# Designing a minibinder for the Elf-5 PNT domain

The surface in question is a mostly helical face of the PNT domain of bovine ETS-related transcription factor Elf-5, where aromatic and aliphatic side chains lie among polar ones. A 94-residue minibinder covers it, chiefly with its third and fourth helices.

Target sequence: YPAFEHQTACDSYWTSVHPEYWTKRHVWEWLQFCCDQYKLDANCISFCHFNISGLQLCGMTQEEFMEAAGVCGEYLYFILQSIRSQG

Starting binder: SKEIRRQIRAVREMIKIADDALNGKFHEKLIRRLMKSQSLSEAIRLGAAANAYAAKKLKNAKKISKKEKRQTKRMLKFIRDKLKEKLEALEAAQ

Backbone model:
């Protein structure tokens, strides 16, 4: 893994890691952040489907997000692409 | 405080940018600057990034389906509405 991820992985929050290098913990922290900040209904989200790495998350389609999180999945997918497009 | 006022100004700018994008006016340089600002909270920077992504897709509307265009407008309205909620919270904390 990149030195950036190793440098921050032990005590890092998802904001300091590129999405492709997010751990499962970062993915869950990001989901919680989105729910809190955008008031997404956590009951719509199948957290067991998001027990995955950032690499796996970044490989998901919009349709897969919607299957895992319903309406919330559409927003989560959009937010993820927004983060990834920051370059 | 000065920090809260900076956040309020940025959120107001992002709401206006979102409204303008929905009406075909695109402020790419301004929103890119807001997206990269180190003085703004993570929630606000993320909102700016989402706003920029939506605006870029709408600017290239000829290259996307009518369904995708409609979805992008819905996402932009969602982000704008969340920014309005954040603005109210920031103003109450001022």
């Amino acid at each position: 893994y990149p030195a950036f991820e190793h440098q921050t992985a032990c005590d890092s929050y998802w904001t300091s890691v590129h999405p492709e290098y997010w751990t499962k913990r970062h993915v869950w922290e990001w989901l919680q952040f989105c729910c809190d900040q955008y008031k997404l209904d956590a009951n719509c989200i199948s957290f067991c489907h998001f027990n995955i790495s950032g690499l796996q998350l970044c490989g998901m389609t919009q349709e897969e997000f919607m299957e895992a999180a319903g309406v919330c999945g559409e927003y989560l997918y959009f937010i993820l692409q927004s983060i990834r497009s920051q370059g | 405080s000065k920090e809260i006022r900076r956040q309020i100004r940025a959120v107001r700018e992002m709401i206006k940018i979102a409204d303008d994008a929905l009406n075909g006016k695109f402020h790419e340089k301004l929103i890119r600057r807001l997206m990269k600002s180190q003085s703004l909270s993570e929630a606000i920077r993320l909102g700016a990034a989402a706003n920029a992504y939506a605006a870029k897709k709408l600017k290239n509307a000829k290259k996307i389906s009518k369904k995708e265009k409609r979805q992008t407008k819905r996402m932009l309205k969602f982000i704008r509405d969340k920014l309005k909620e954040k603005l109210e919270a920031l103003e109450a904390a001022q």

Every verdict on binding here, like every structure, comes from computation rather than measurement.

## Along binder helices 3 and 4

Q: Binder Ala50, in helix 3, grazes target Phe78 and Ser82, while the binder's own Phe78, in helix 4, rests against target Tyr38, Leu40 and Tyr75. How do Ala50 to Gln and Phe78 to Met affect the bound state?

A: It is predicted to be greatly destabilised, with no reliable pose. Crowding by glutamine or loss of the aromatic ring could be responsible.

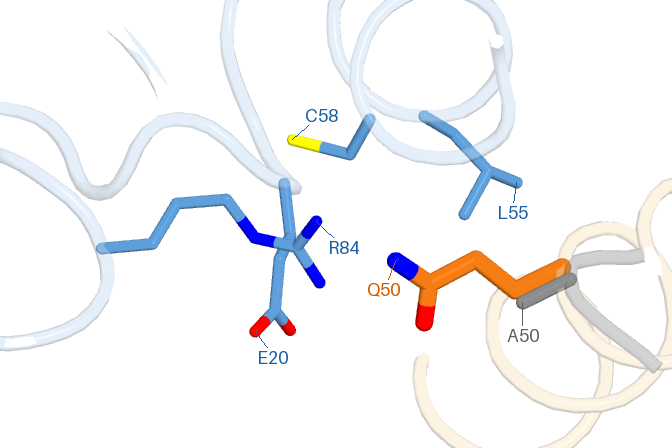
Ala50 to Gln, overlaid on the mutant's pose, with the old side chain gray, the new one orange, and target Glu20, Leu55, Cys58 and Arg84 blue. In every panel, a dashed line is a polar contact in that particular model; the text counts only contacts that most of the models share.

Q: Binder Glu42, in helix 3, touches target Thr15 and Phe33. True or false: Glu42 to His would boost affinity.

A: False; predicted affinity stays about level, and the starting design is retained. Histidine touches the same residues, and contacts gained and lost elsewhere may cancel.

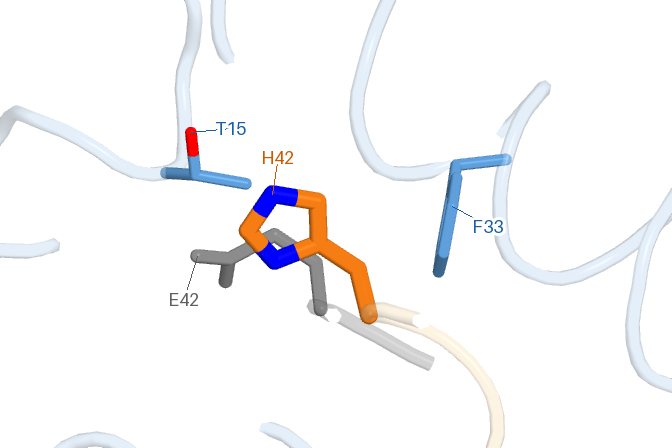
Glu42 to His, with target Thr15 and Phe33.

Q: Does binder Phe78 to Asn, replacing the ring against target Tyr38, Leu40 and Tyr75, outperform the best design so far?

A: No, it is predicted to bind far worse and cannot be placed with confidence. A short polar amide probably cannot replace a ring in these hydrophobic surroundings.

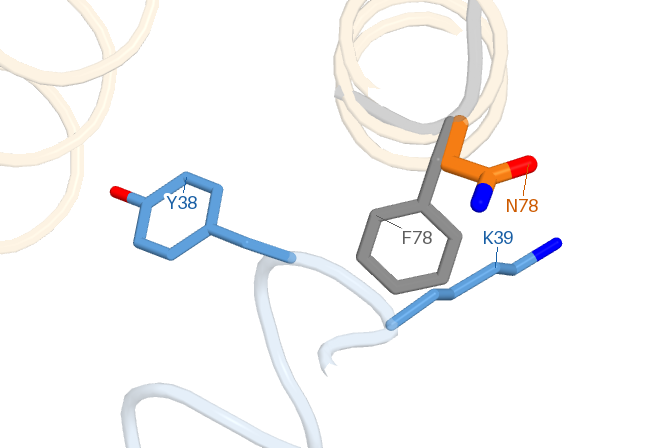
Overlay for Phe78 to Asn, with target Tyr38 and Lys39.

## Binder helix 3 and its surroundings

Q: Binder Phe26, in a loop, has no lasting target contact, and Gly47, in helix 3, just brushes target Tyr38. Is a mutant with Phe26 to Leu and Gly47 to Phe predicted to be an improvement?

A: Yes, an improvement, and both edits carry forward. Phe47 lies against target Gln37 and Tyr38, although binder Lys82 loses its hydrogen bond to the Tyr38 backbone. The new ring plausibly covers surface that glycine leaves bare, but neither edit is tested alone.

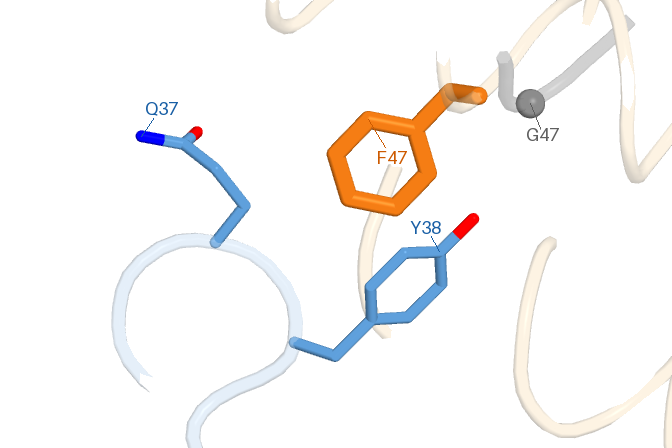
Gly47 to Phe, with target Gln37 and Tyr38.

Q: Binder Ala43, in helix 3, now touches target Phe33 and Gln37. How would you characterise the impact of Ala43 to Ile?

A: The modelled bound state is destabilised. Isoleucine keeps only Gln37, and binder Leu46 loses target Tyr38 and Ile83. Branching close to the backbone may shift how the helix sits.

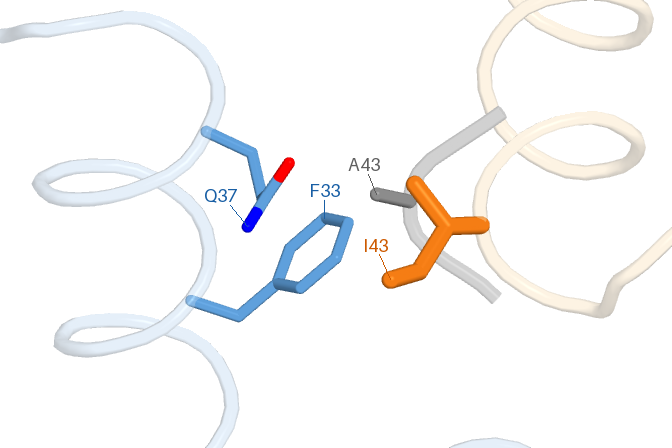
Ala43 to Ile, with target Phe33 and Gln37.

Q: Binder Met35, in helix 2, meets target Gln86, and binder Ala54, in helix 3, meets target Phe78. True or false: Met35 to Ser with Ala54 to Met would raise affinity.

A: False; predicted affinity falls steeply, and no dependable pose emerges. Methionine may be too bulky at position 54, or serine too short at 35.

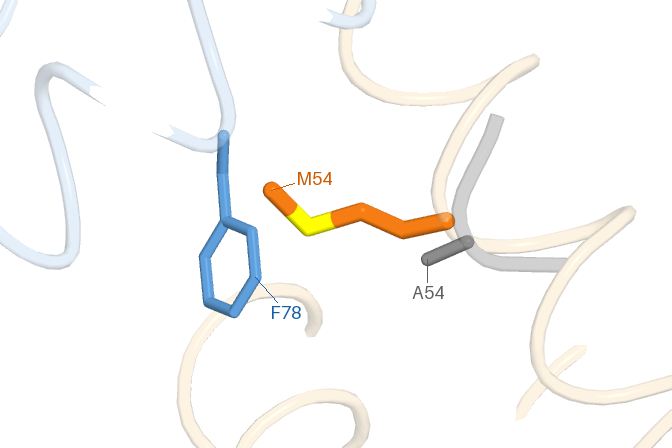
Ala54 to Met, with target Phe78.

## Around target Gln37 and Tyr38

Q: In helix 4, binder Phe78 and Lys82 both lean on target Tyr38, with Phe78 also reaching Leu40 and Tyr75. Does Phe78 to Tyr with Lys82 to Leu outperform the best design so far?

A: No, it underperforms in the prediction. Tyr78 hydrogen-bonds to the backbone of target Tyr38 and Lys39 but leaves Leu40, while Leu82 touches Tyr38 and Lys39. Binder Lys86 also loses its hydrogen bond to target Gln37. The new bonds may not repay what is lost.

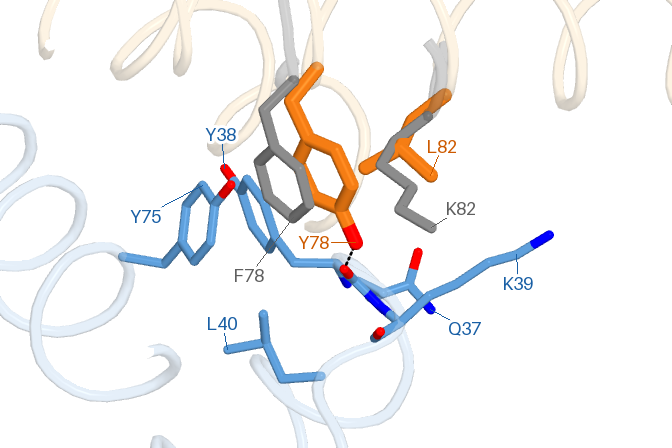
Phe78 to Tyr and Lys82 to Leu, with target Gln37, Tyr38, Lys39, Leu40 and Tyr75.

Q: Return to binder Ala43, beside target Phe33 and Gln37. Would you expect Ala43 to Gln to be an improvement?

A: No, predicted binding is roughly equal, so alanine stays. Glutamine keeps both contacts and hydrogen-bonds to Gln37, while binder Phe78 loses target Leu40. There seems to be room for a longer side chain, without net benefit.

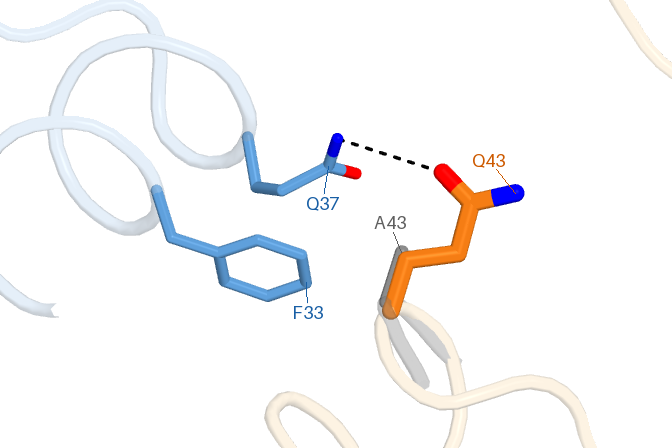
Ala43 to Gln, with target Phe33 and Gln37.

## Across the target's helical face

Q: In helix 3, binder Ala49 touches target Gln86, and binder Tyr53 spans target Phe78, Gln81, Ser82 and Ser85. What do Ala49 to Met and Tyr53 to Arg do to the bound state?

A: They strongly destabilise the computed complex, leaving its arrangement uncertain. Flexible, charged arginine may substitute poorly for a flat ring, though added bulk at 49 could also matter.

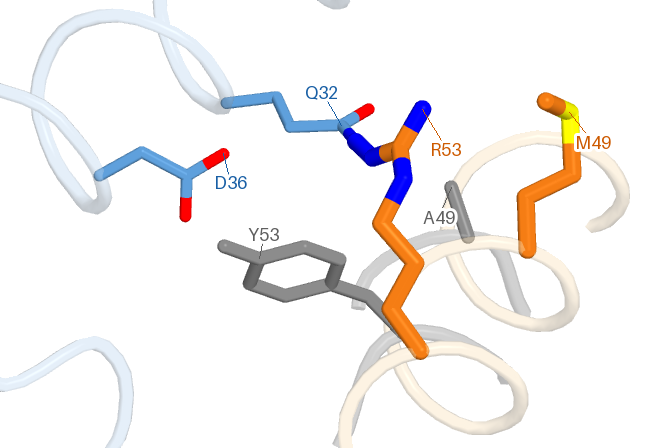
Overlay for Tyr53 to Arg and Ala49 to Met, with target Gln32 and Asp36.

Q: Binder Leu46, in helix 3, sits among target Phe33, Tyr38, Ile79 and Ile83, and neighbouring Phe47 covers target Gln37 and Tyr38. True or false: Leu46 to Asn with Phe47 to Ala would boost affinity.

A: False; expected affinity drops sharply, with no trustworthy pose. Together the edits probably strip hydrophobic bulk from the centre of the interface.

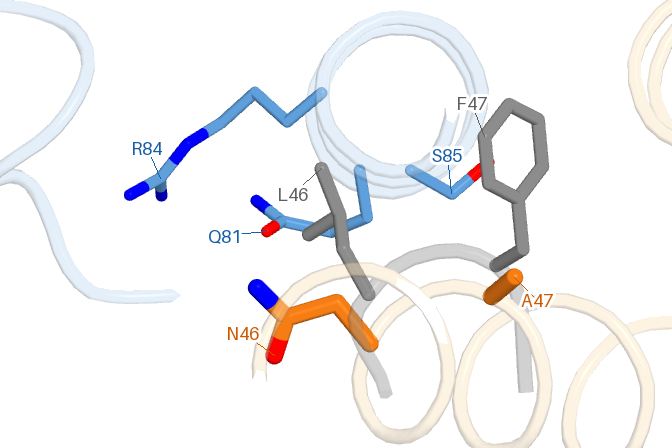
Overlay for Leu46 to Asn and Phe47 to Ala, with target Gln81, Arg84 and Ser85.

Q: Binder Ala49 meets target Gln86, and binder Arg74, in helix 4, forms a salt bridge with target Glu74. Does Ala49 to Gln with Arg74 to Lys outperform the best design so far?

A: No, predicted binding is far weaker and the pose is unresolved. Lysine keeps the charge, so its shorter reach or crowding at 49 are possible causes.

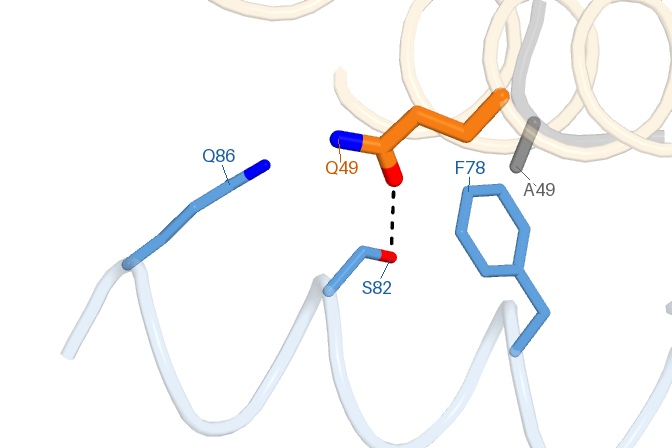
Overlay for Ala49 to Gln, with target Phe78, Ser82 and Gln86.

Q: Binder Phe78 still contacts target Tyr38, Leu40 and Tyr75. With Leu26 and Phe47 now in the binder, is Phe78 to Asn predicted to be an improvement?

A: No, a large step backward, again without a credible pose. The ring at 47 apparently cannot compensate for the one at 78.

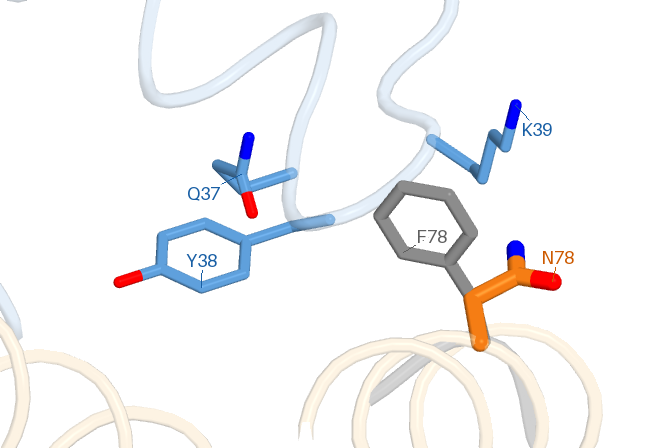
Overlay for Phe78 to Asn, with target Gln37, Tyr38 and Lys39.

Q: Binder Phe47 and Lys82 share target Tyr38, and Phe47 also meets Gln37. How would you characterise the impact of Phe47 to Ala with Lys82 to Val?

A: The predicted bound state is destabilised. Val82 still touches Tyr38, whereas Ala47 offers it only a backbone hydrogen bond. Lost ring packing is a likely cause, though valine may contribute.

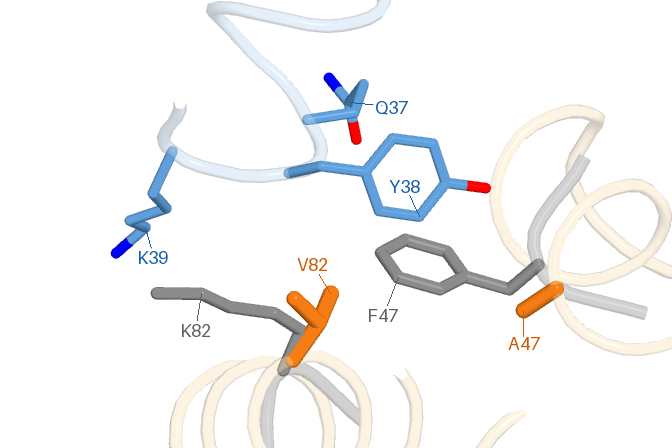
Phe47 to Ala and Lys82 to Val, with target Gln37, Tyr38 and Lys39.

## From target Thr15 to target Phe78

Q: Binder Glu42 now touches only target Thr15. True or false: Glu42 to Gln would increase affinity.

A: True, predicted affinity goes up, and the edit is kept. Gln42 still touches Thr15, and binder Gln71 gains a hydrogen bond to target Glu74. That bond also appears in poorer mutants, so the contacts do not explain the gain. Nor does removing the negative charge suffice, since histidine brings no benefit in the starting design.

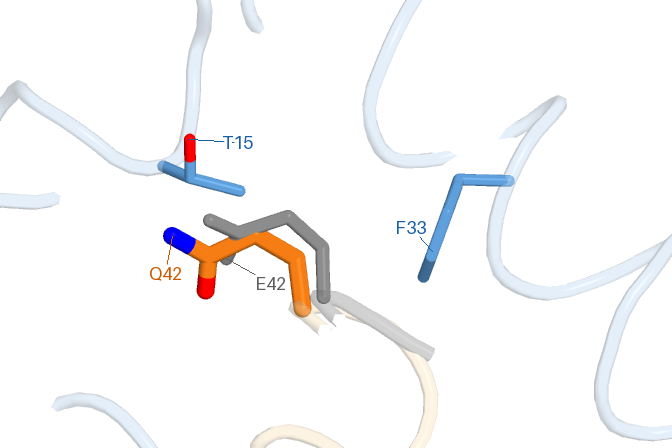
Glu42 to Gln, with target Thr15 and Phe33.

Q: Binder Ala43 contacts target Phe33 and Gln37, and binder Met75, in helix 4, lies against target Tyr75 and Phe78. Does Ala43 to Ile with Met75 to Phe outperform the best design so far?

A: Yes, it is predicted to outperform, and both edits are kept. Ile43 retains alanine's partners, while Phe75 keeps methionine's and adds target Ile79. Binder Gln71 and Thr72 now meet target Phe78, although binder Leu46 again loses Tyr38 and Ile83. Since Ile43 alone fares worse in an earlier design, aromatic packing by Phe75 is the likelier benefit, but it is not tested separately.

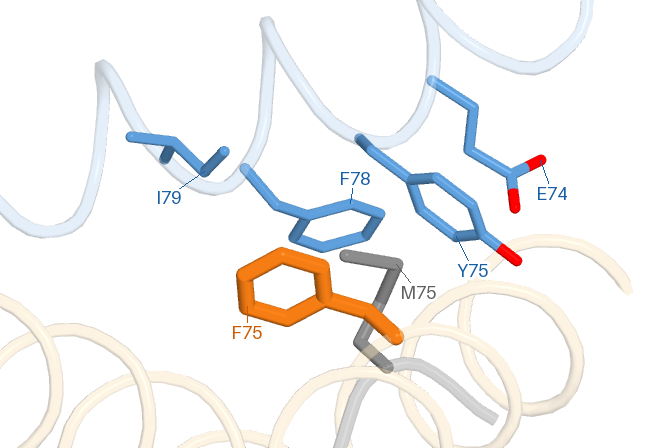
Met75 to Phe, with target Glu74, Tyr75, Phe78 and Ile79.

## The whole interface

The best design combines Phe26 to Leu, Glu42 to Gln, Ala43 to Ile, Gly47 to Phe and Met75 to Phe. It is predicted to bind far better than the start, with a confidently modelled interface.

Final binder: SKEIRRQIRAVREMIKIADDALNGKLHEKLIRRLMKSQSLSQIIRLFAAANAYAAKKLKNAKKISKKEKRQTKRFLKFIRDKLKEKLEALEAAQ

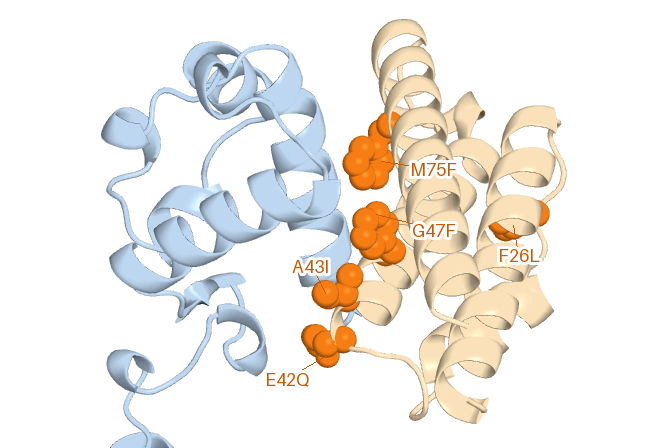
The final complex, with the target pale blue, the binder pale orange and the changed side chains as orange spheres.

The predictions favour hydrophobic cover for the target's aromatic residues: binder Leu46 against target Phe33, and phenylalanines at binder positions 47, 75 and 78 over the patch formed by target Tyr38, Tyr75 and Phe78. They prefer glutamine at binder position 42, while position 43 tolerates glutamine and accepts isoleucine in the final combination.

They also favour keeping binder Tyr53, Arg74, Lys82 and the small alanines at 49, 50 and 54, although that evidence, like that for 46, 47 and 75, comes only from paired edits. The changes to avoid are enlarging those alanines, trimming the hydrophobic pair at 46 and 47 and, most clearly, replacing binder Phe78 with a small polar side chain.